A phenylalanine on a loop, flanked by a threonine, was the landmark of this site on the LytTR family transcriptional regulator DNA-binding domain-containing protein from Prevotellaceae. An 89-residue minibinder lay across it and the neighboring helix, while the binder's first strand paired with the target's N-terminal strand.

Target sequence: MYRTCQCTTDDIVFVQADGNYSDVYLFNGKPHKMTFKLKFFEDAFLQLQYNFFIRVGKSLIVNKKYIYVINISTQELLLSGSRLSVEFKLRASKDALKELKDQI

Starting binder: RNTLIYDSYYDPDDDDDDGDGSFLERVLFLPGRRPVYVMVRAGRRVTTIPAARLTARQLRRRIRRVRVRSRRARRALRRFARRAARLAQ

Predicted complex (target, then binder):
Amino acid sequence: MYRTCQCTTDDIVFVQADGNYSDVYLFNGKPHKMTFKLKFFEDAFLQLQYNFFIRVGKSLIVNKKYIYVINISTQELLLSGSRLSVEFKLRASKDALKELKDQI
Amino acid sequence: RNTLIYDSYYDPDDDDDDGDGSFLERVLFLPGRRPVYVMVRAGRRVTTIPAARLTARQLRRRIRRVRVRSRRARRALRRFARRAARLAQ
Repeated sequence: MYRTCQCTTDDIVFVQADGNYSDVYLFNGKPHKMTFKLKFFEDAFLQLQYNFFIRVGKSLIVNKKYIYVINISTQELLLSGSRLSVEFKLRASKDALKELKDQI
Repeated sequence: RNTLIYDSYYDPDDDDDDGDGSFLERVLFLPGRRPVYVMVRAGRRVTTIPAARLTARQLRRRIRRVRVRSRRARRALRRFARRAARLAQ
């Protein structure tokens, strides 16, 4: 059984951990589940000349190009942009969002 | 621009503990048109290959060395290795 996907890293909005799997969310809202733990994606993104991906807590890597709102008090991270067909509302701990805000 | 190419192969007759089956996932990261990083999962094993300093021949060889036990997965891996090598030229 074969599945194939090709995209640019600009198409990737965020990667979310799901146990031993990761869900790679693209600009059109569709997740692609891959059997790589989040750390493998983190390490791969570090190999890019221009790395726009930031680890957020234990369960998220986000493309900083799409960060729209960081609300620490409500623990919300909104991702949006002109390329996105949907907005993404993610939740993360206050500590994770504080660290994210310091990096951007 | 940086490109990600993802291919997966799944044989439903295999599991992680069987000797002849495999699950194979391959991810290729390219800044511009040349691979810089390759991830391959074969069953329980993940192999990562930093590719930026490899020739096309070296990259193909490194990918083909990944152990797979299924003949179908071996063919899929060889096709992926050839594709990665062409992109590395």

All structures here were computed, and so was every gain, loss or tie in binding; nothing was measured. Each step mutated the baseline, the best binder up to that point, and was discarded unless it ranked better.

## Step 1: V27P/Y37H/R41K

Binder V27, in strand 2, rested on target F36. In binder strand 3, Y37 met target A44 and Q47, while R41 lay against target T35 and F36, hydrogen bonding to both the backbone and side chain of T35. Predicted binding was far weaker, and the complex could not be modelled reliably. Proline may have disrupted the strand, but no mutation could be singled out.

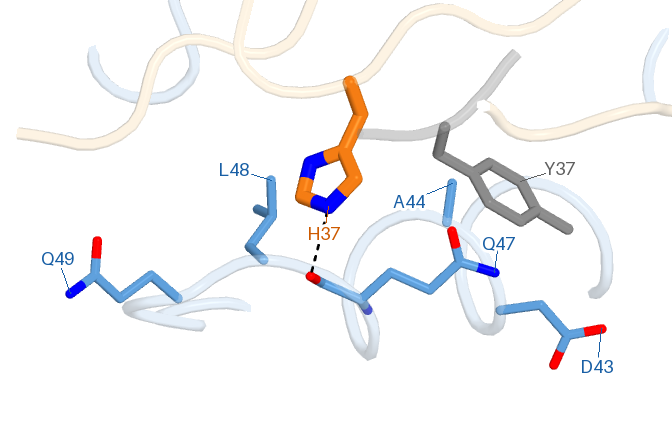
Y37H near target A44, Q47 and L48, with the old side chain gray, the new one orange and target residues blue. Each close-up shows one of several predicted models, with close polar atoms joined by dashes; the text follows the consensus of the predictions, so the two can differ.

## Step 2: Y10M/E25Y/M39I

Binder Y10 paired its backbone with target M1, E25 hydrogen bonded to target T35, and M39 nestled among target F36, F40 and F41. Together the mutations were predicted to impair binding severely. No dependable pose emerged; losing the carboxylate and branching the side chain at 39 were both plausible causes.

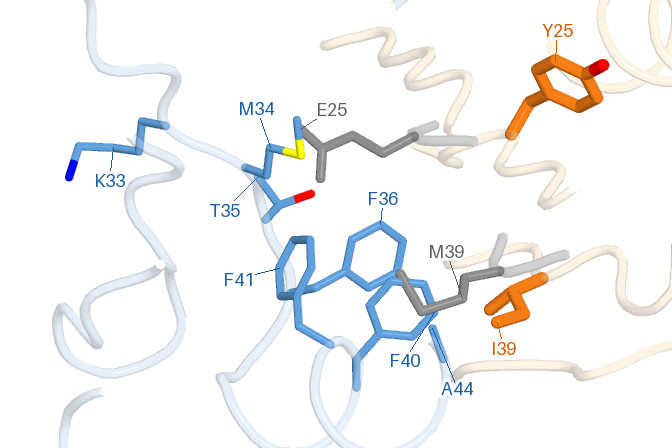
M39I and E25Y with target T35, F36, F40 and F41.

## Step 3: R41Q

Binder R41, the partner of target T35 and F36, became a shorter, neutral residue. The variant ranked worse, with an uncertain pose. Glutamine can donate hydrogen bonds, but perhaps lacked the reach of arginine.

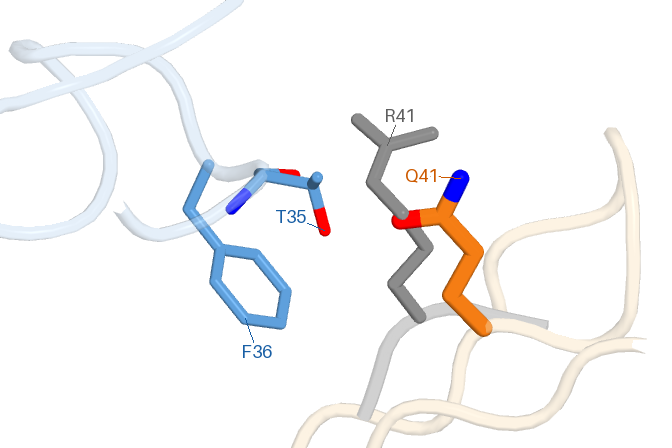
R41Q beside target T35 and F36.

## Step 4: T48V

In binder strand 4, T48 touched target F40. The predicted effect of valine was negative, and the binder's placement became unclear. Swapping a hydroxyl for a methyl would seem to suit an aromatic neighbor, so the contacts left this unexplained.

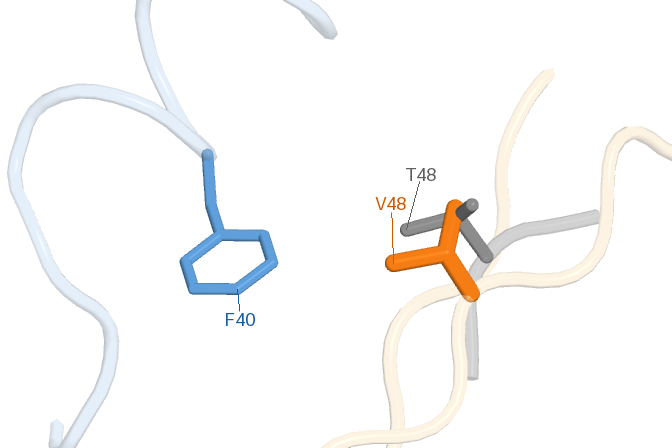
T48V next to target F40.

## Step 5: M39L

Binder M39 sat against target F36, F40 and F41. With leucine, predicted affinity was about the same, and methionine stayed. L39 reached F36 and F40 but not F41, suggesting that nonpolar contact with those two rings sufficed.

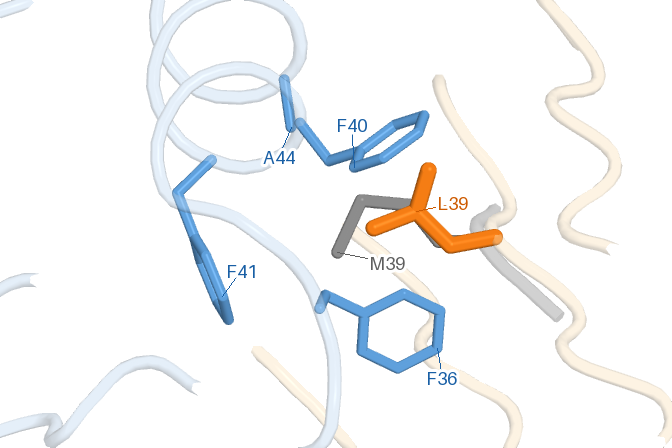
M39L among target F36, F40 and F41.

## Step 6: N2L

Binder N2, at the start of strand 1, shared a backbone hydrogen bond with target T9 and touched target L48. Leucine was predicted to impair binding. The model gave no trustworthy pose, and since leucine could make the same backbone bond, the asparagine side chain presumably mattered.

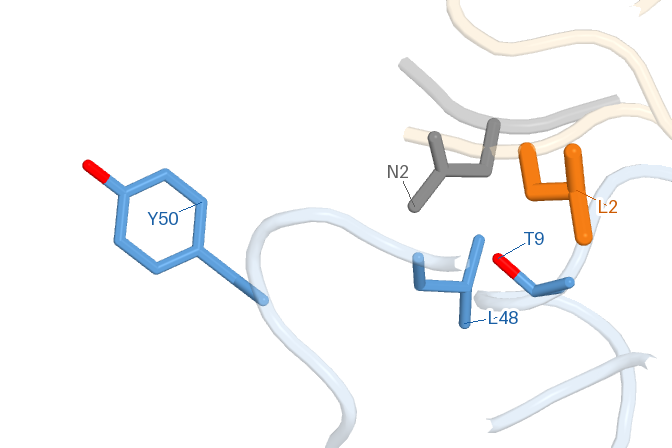
N2L near target T9, L48 and Y50.

## Step 7: R41F

An aromatic ring replaced binder R41 and its hydrogen bonds to target T35. Predicted affinity was much lower, with no settled binding mode. Phenylalanine might stack with target F36, but its side chain offers T35 no donor.

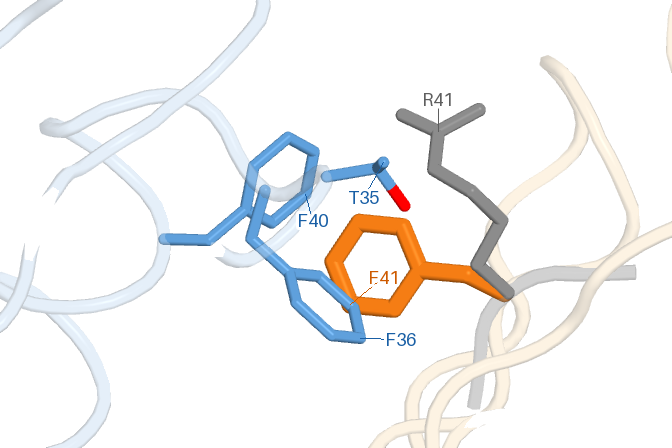
R41F, laid onto the earlier design's pose, with target T35, F36 and F40.

## Step 8: R41A

Alanine cut binder R41 back to a methyl, removing the chain that stretched to target T35 and F36. This ranked far worse, and the pose was unreliable. That a small residue fared as poorly as a ring argued for a lost interaction rather than crowding alone.

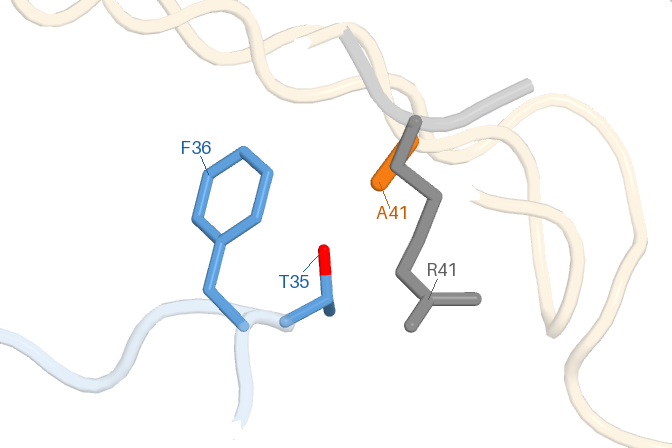
R41A opposite target T35 and F36.

## Step 9: I5A

Binder I5, within the paired strand, leaned on target Q6. Predicted binding was weaker with alanine, and the complex was poorly defined. Isoleucine favors strand geometry, so it may have supported the pairing as well as covering Q6.

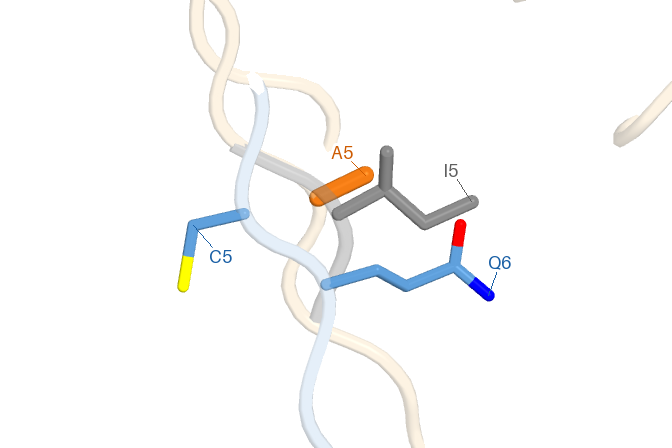
I5A beside target C5 and Q6.

## Step 10: D7S/R26L/F29L

Binder D7 hydrogen bonded to target T4, R26 had no steady target contact, and F29 lay on target A44 and F45. The combination was predicted to improve binding and became the baseline. S7 kept the T4 bond and added contact with target Y2, L26 only grazed target F36, and L29 met target A44 and L48. A better fit along either the strand or the helix could have been responsible.

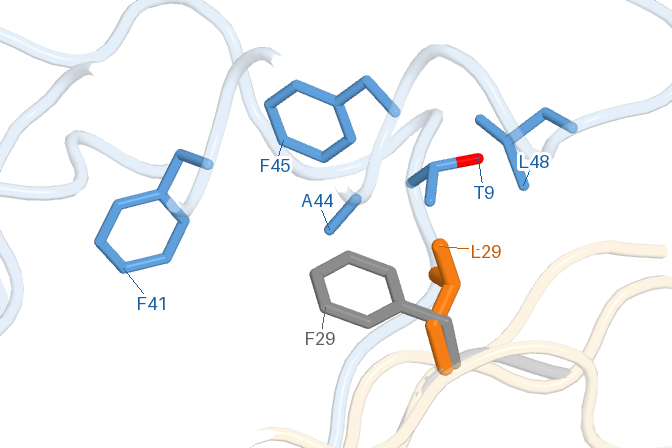
F29L against target A44, F45 and L48.

## Step 11: R41F

In the new baseline, binder R41 still bonded to target T35 and covered F36. Phenylalanine's predicted effect was strongly negative. As in step 7, no credible pose was found, consistent with a continued need for a donor here.

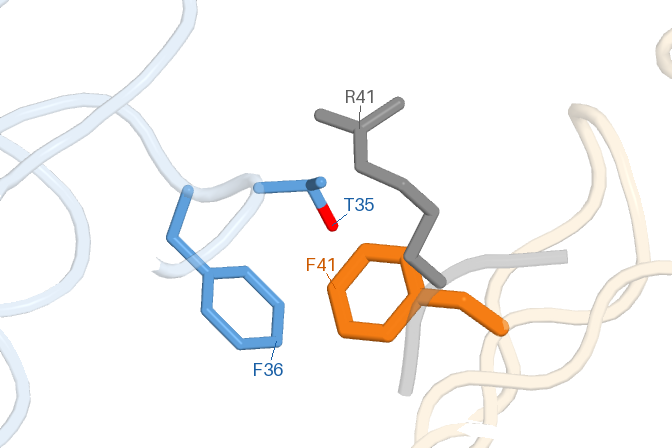
R41F with target T35 and F36.

## Step 12: D16G

Binder D16 lay in an acidic loop with no lasting target contact. Glycine ranked better and was carried forward. It made no steady contact either, so the interface offered no explanation; added flexibility or less crowding of negative charge may have eased the loop.

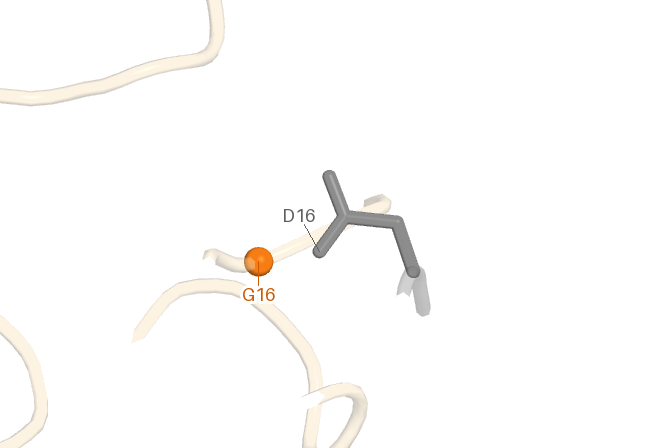
D16G, with the old binder laid onto the new pose and no target residue close enough to draw.

## Step 13: R41Q

Glutamine was tried again in place of binder R41, which still engaged target T35 and F36. Predicted affinity was lower. This time the pose could be read: Q41 touched F36 and bonded to the T35 side chain, but not to its backbone. Binder M39 also lost target F41, and binder T48 lost target F40. Glutamine appeared to be a partial substitute, which would explain why it cost less than phenylalanine or alanine.

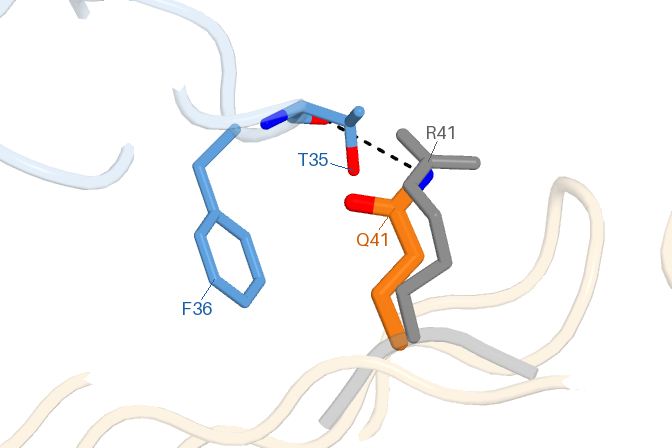
R41Q facing target T35 and F36.

## Step 14: P31D

Binder P31, in strand 2, had no consistent contact with the target. With aspartate, predicted binding was far stronger, and this became the baseline. D31 touched target L48 and hydrogen bonded to the backbone of target Q49, probably securing the loop beyond the target's helix. Removing proline may also have relaxed the strand.

Elsewhere, binder S7 gained a hydrogen bond to target Y2, and binder Y9 reached target M1. Binder R41 lost its bond to the T35 side chain but kept the backbone one, hinting that the latter mattered more.

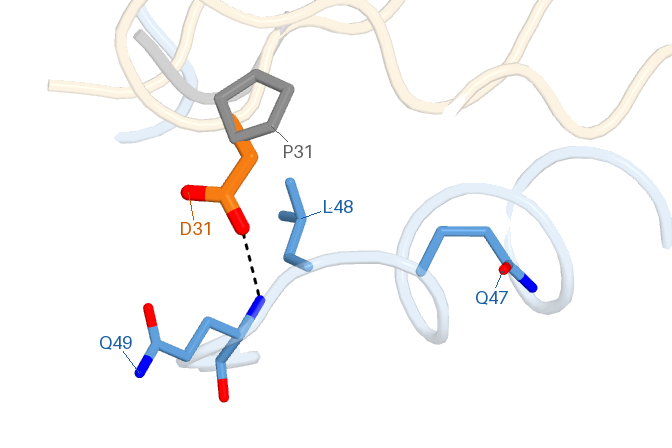
P31D near target Q47, L48 and Q49.

## Step 15: Y6G/Y9H/E25R

Binder Y6 paired with the target strand and covered target C5 and M34, Y9 lay over target M1 and Y2, and E25 bonded to target T35. The predicted effect was negative. G6 retained only its backbone pairing with C5, H9 merely brushed its neighbors, and R25 touched target F36 without bonding to T35. Any of these losses could have contributed.

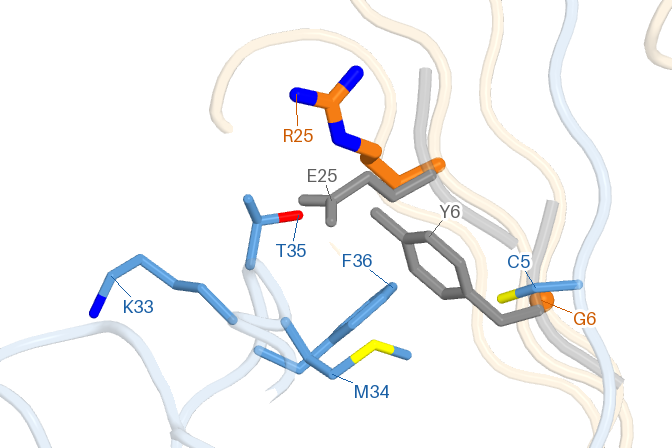
Y6G and E25R with target C5, M34, T35 and F36.

## Step 16: V46L

Binder V46, in strand 4, contacted target F36 and F40. Leucine left predicted binding essentially unchanged and was not kept. It met the same rings, so the extra carbon apparently fitted without adding anything useful.

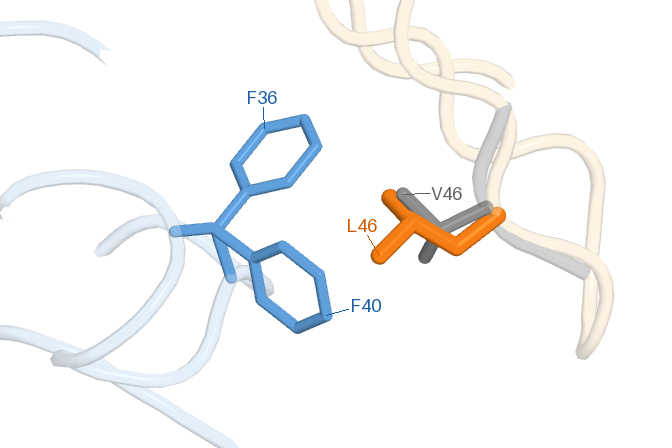
V46L against target F36 and F40.

## Step 17: Y6M/P12F/E25L

Binder Y6 covered target C5 and M34, loop residue P12 had no steady partner, and E25 bonded to target T35. The variant ranked far worse. M6 kept the nonpolar contacts but lost a backbone bond to target T4, and F12 only skimmed target M1. L25 still lay on target M34, T35 and F36 but made no hydrogen bonds. Every step replacing E25 had fared poorly, which implicated the carboxylate without isolating it.

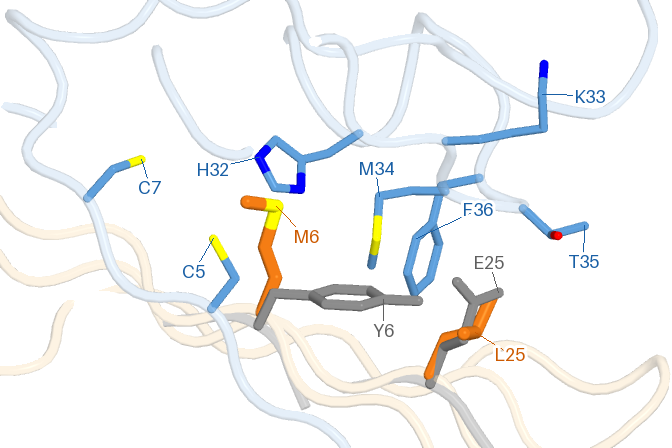
Y6M and E25L with target C5, M34, T35 and F36.

## Step 18: V40M

Binder V40, in strand 3, made only glancing contact with target F36. Methionine ranked about level, so valine remained. The longer side chain came no more into play, probably because it pointed away from the face carrying binder M39 and R41.

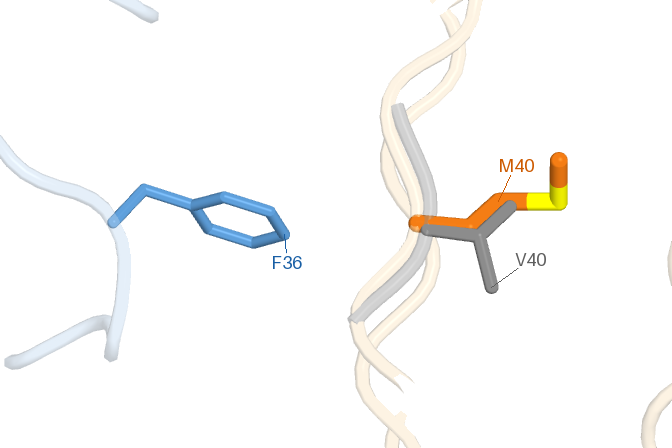
V40M near target F36.

## Step 19: L4I/M39R/A42V

Binder L4 paired with target C7, M39 sat among the target's phenylalanines, and A42 had no stable contact. Predicted affinity was far lower. I4 kept the pairing and touched target T9, V42 found no partner, and R39 met target F36 and F40 but not F41. Binder Y6 and L29 also lost contacts. Leucine had given up F41 without penalty, so a charge among aromatic rings was the likelier problem at 39, though the other mutations may have shared the blame.

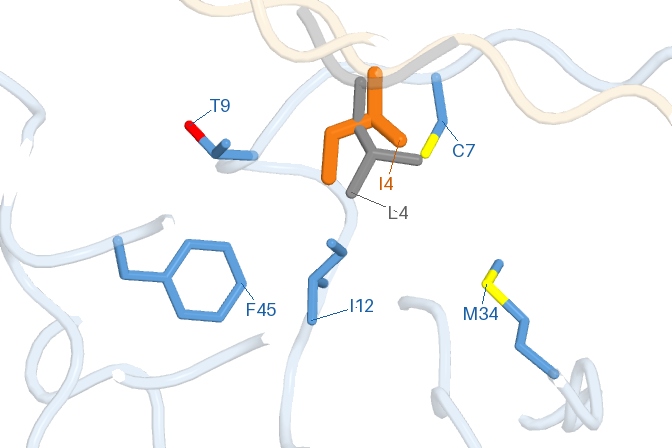
L4I with target C7, T9 and I12.

## What the target wanted

The best design came from step 14 and carried D7S/D16G/R26L/F29L/P31D. It ranked far better than the start, with a confidently predicted interface.

Final binder: RNTLIYSSYYDPDDDGDDGDGSFLELVLLLDGRRPVYVMVRAGRRVTTIPAARLTARQLRRRIRRVRVRSRRARRALRRFARRAARLAQ

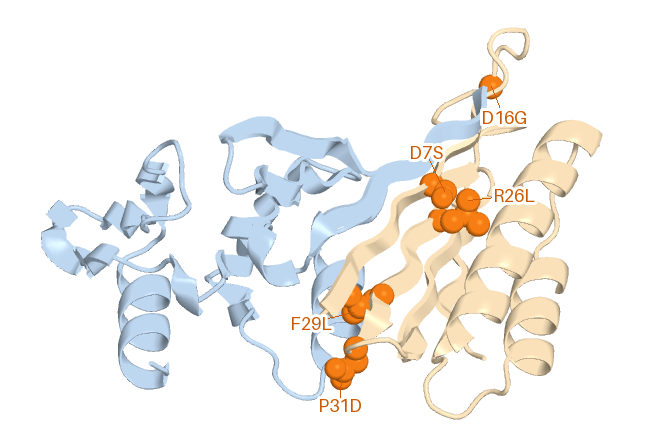
The final complex, with the target pale blue, the binder pale orange and side chains that differ from the start as orange spheres.

The predictions favored a binder strand, positions 2 to 10, paired with the target's N-terminal strand, keeping asparagine at 2 and isoleucine at 5. The best design also had tyrosines at binder 6 and 9 and a serine at 7 bonding to target Y2 and T4, though none was tested alone.

At target T35 and F36, the predictions favored a long hydrogen-bond donor, arginine, at binder 41 and, less certainly, glutamate at 25. Target F36 and F40 suited nonpolar partners: methionine or leucine at binder 39 and valine or leucine at 46, with threonine preferred to valine at 48. Along the target helix lay binder L29 and Y37, and just beyond it aspartate at 31, reaching the backbone of target Q49, gave the largest predicted gain. Away from the interface, glycine was preferred to aspartate at binder 16.

The clearest thing to avoid was a shorter or nonpolar side chain at binder 41. Replacing E25, putting a charge at 39 or introducing proline into strand 2 also looked unfavorable, but those warnings rested on combined mutations.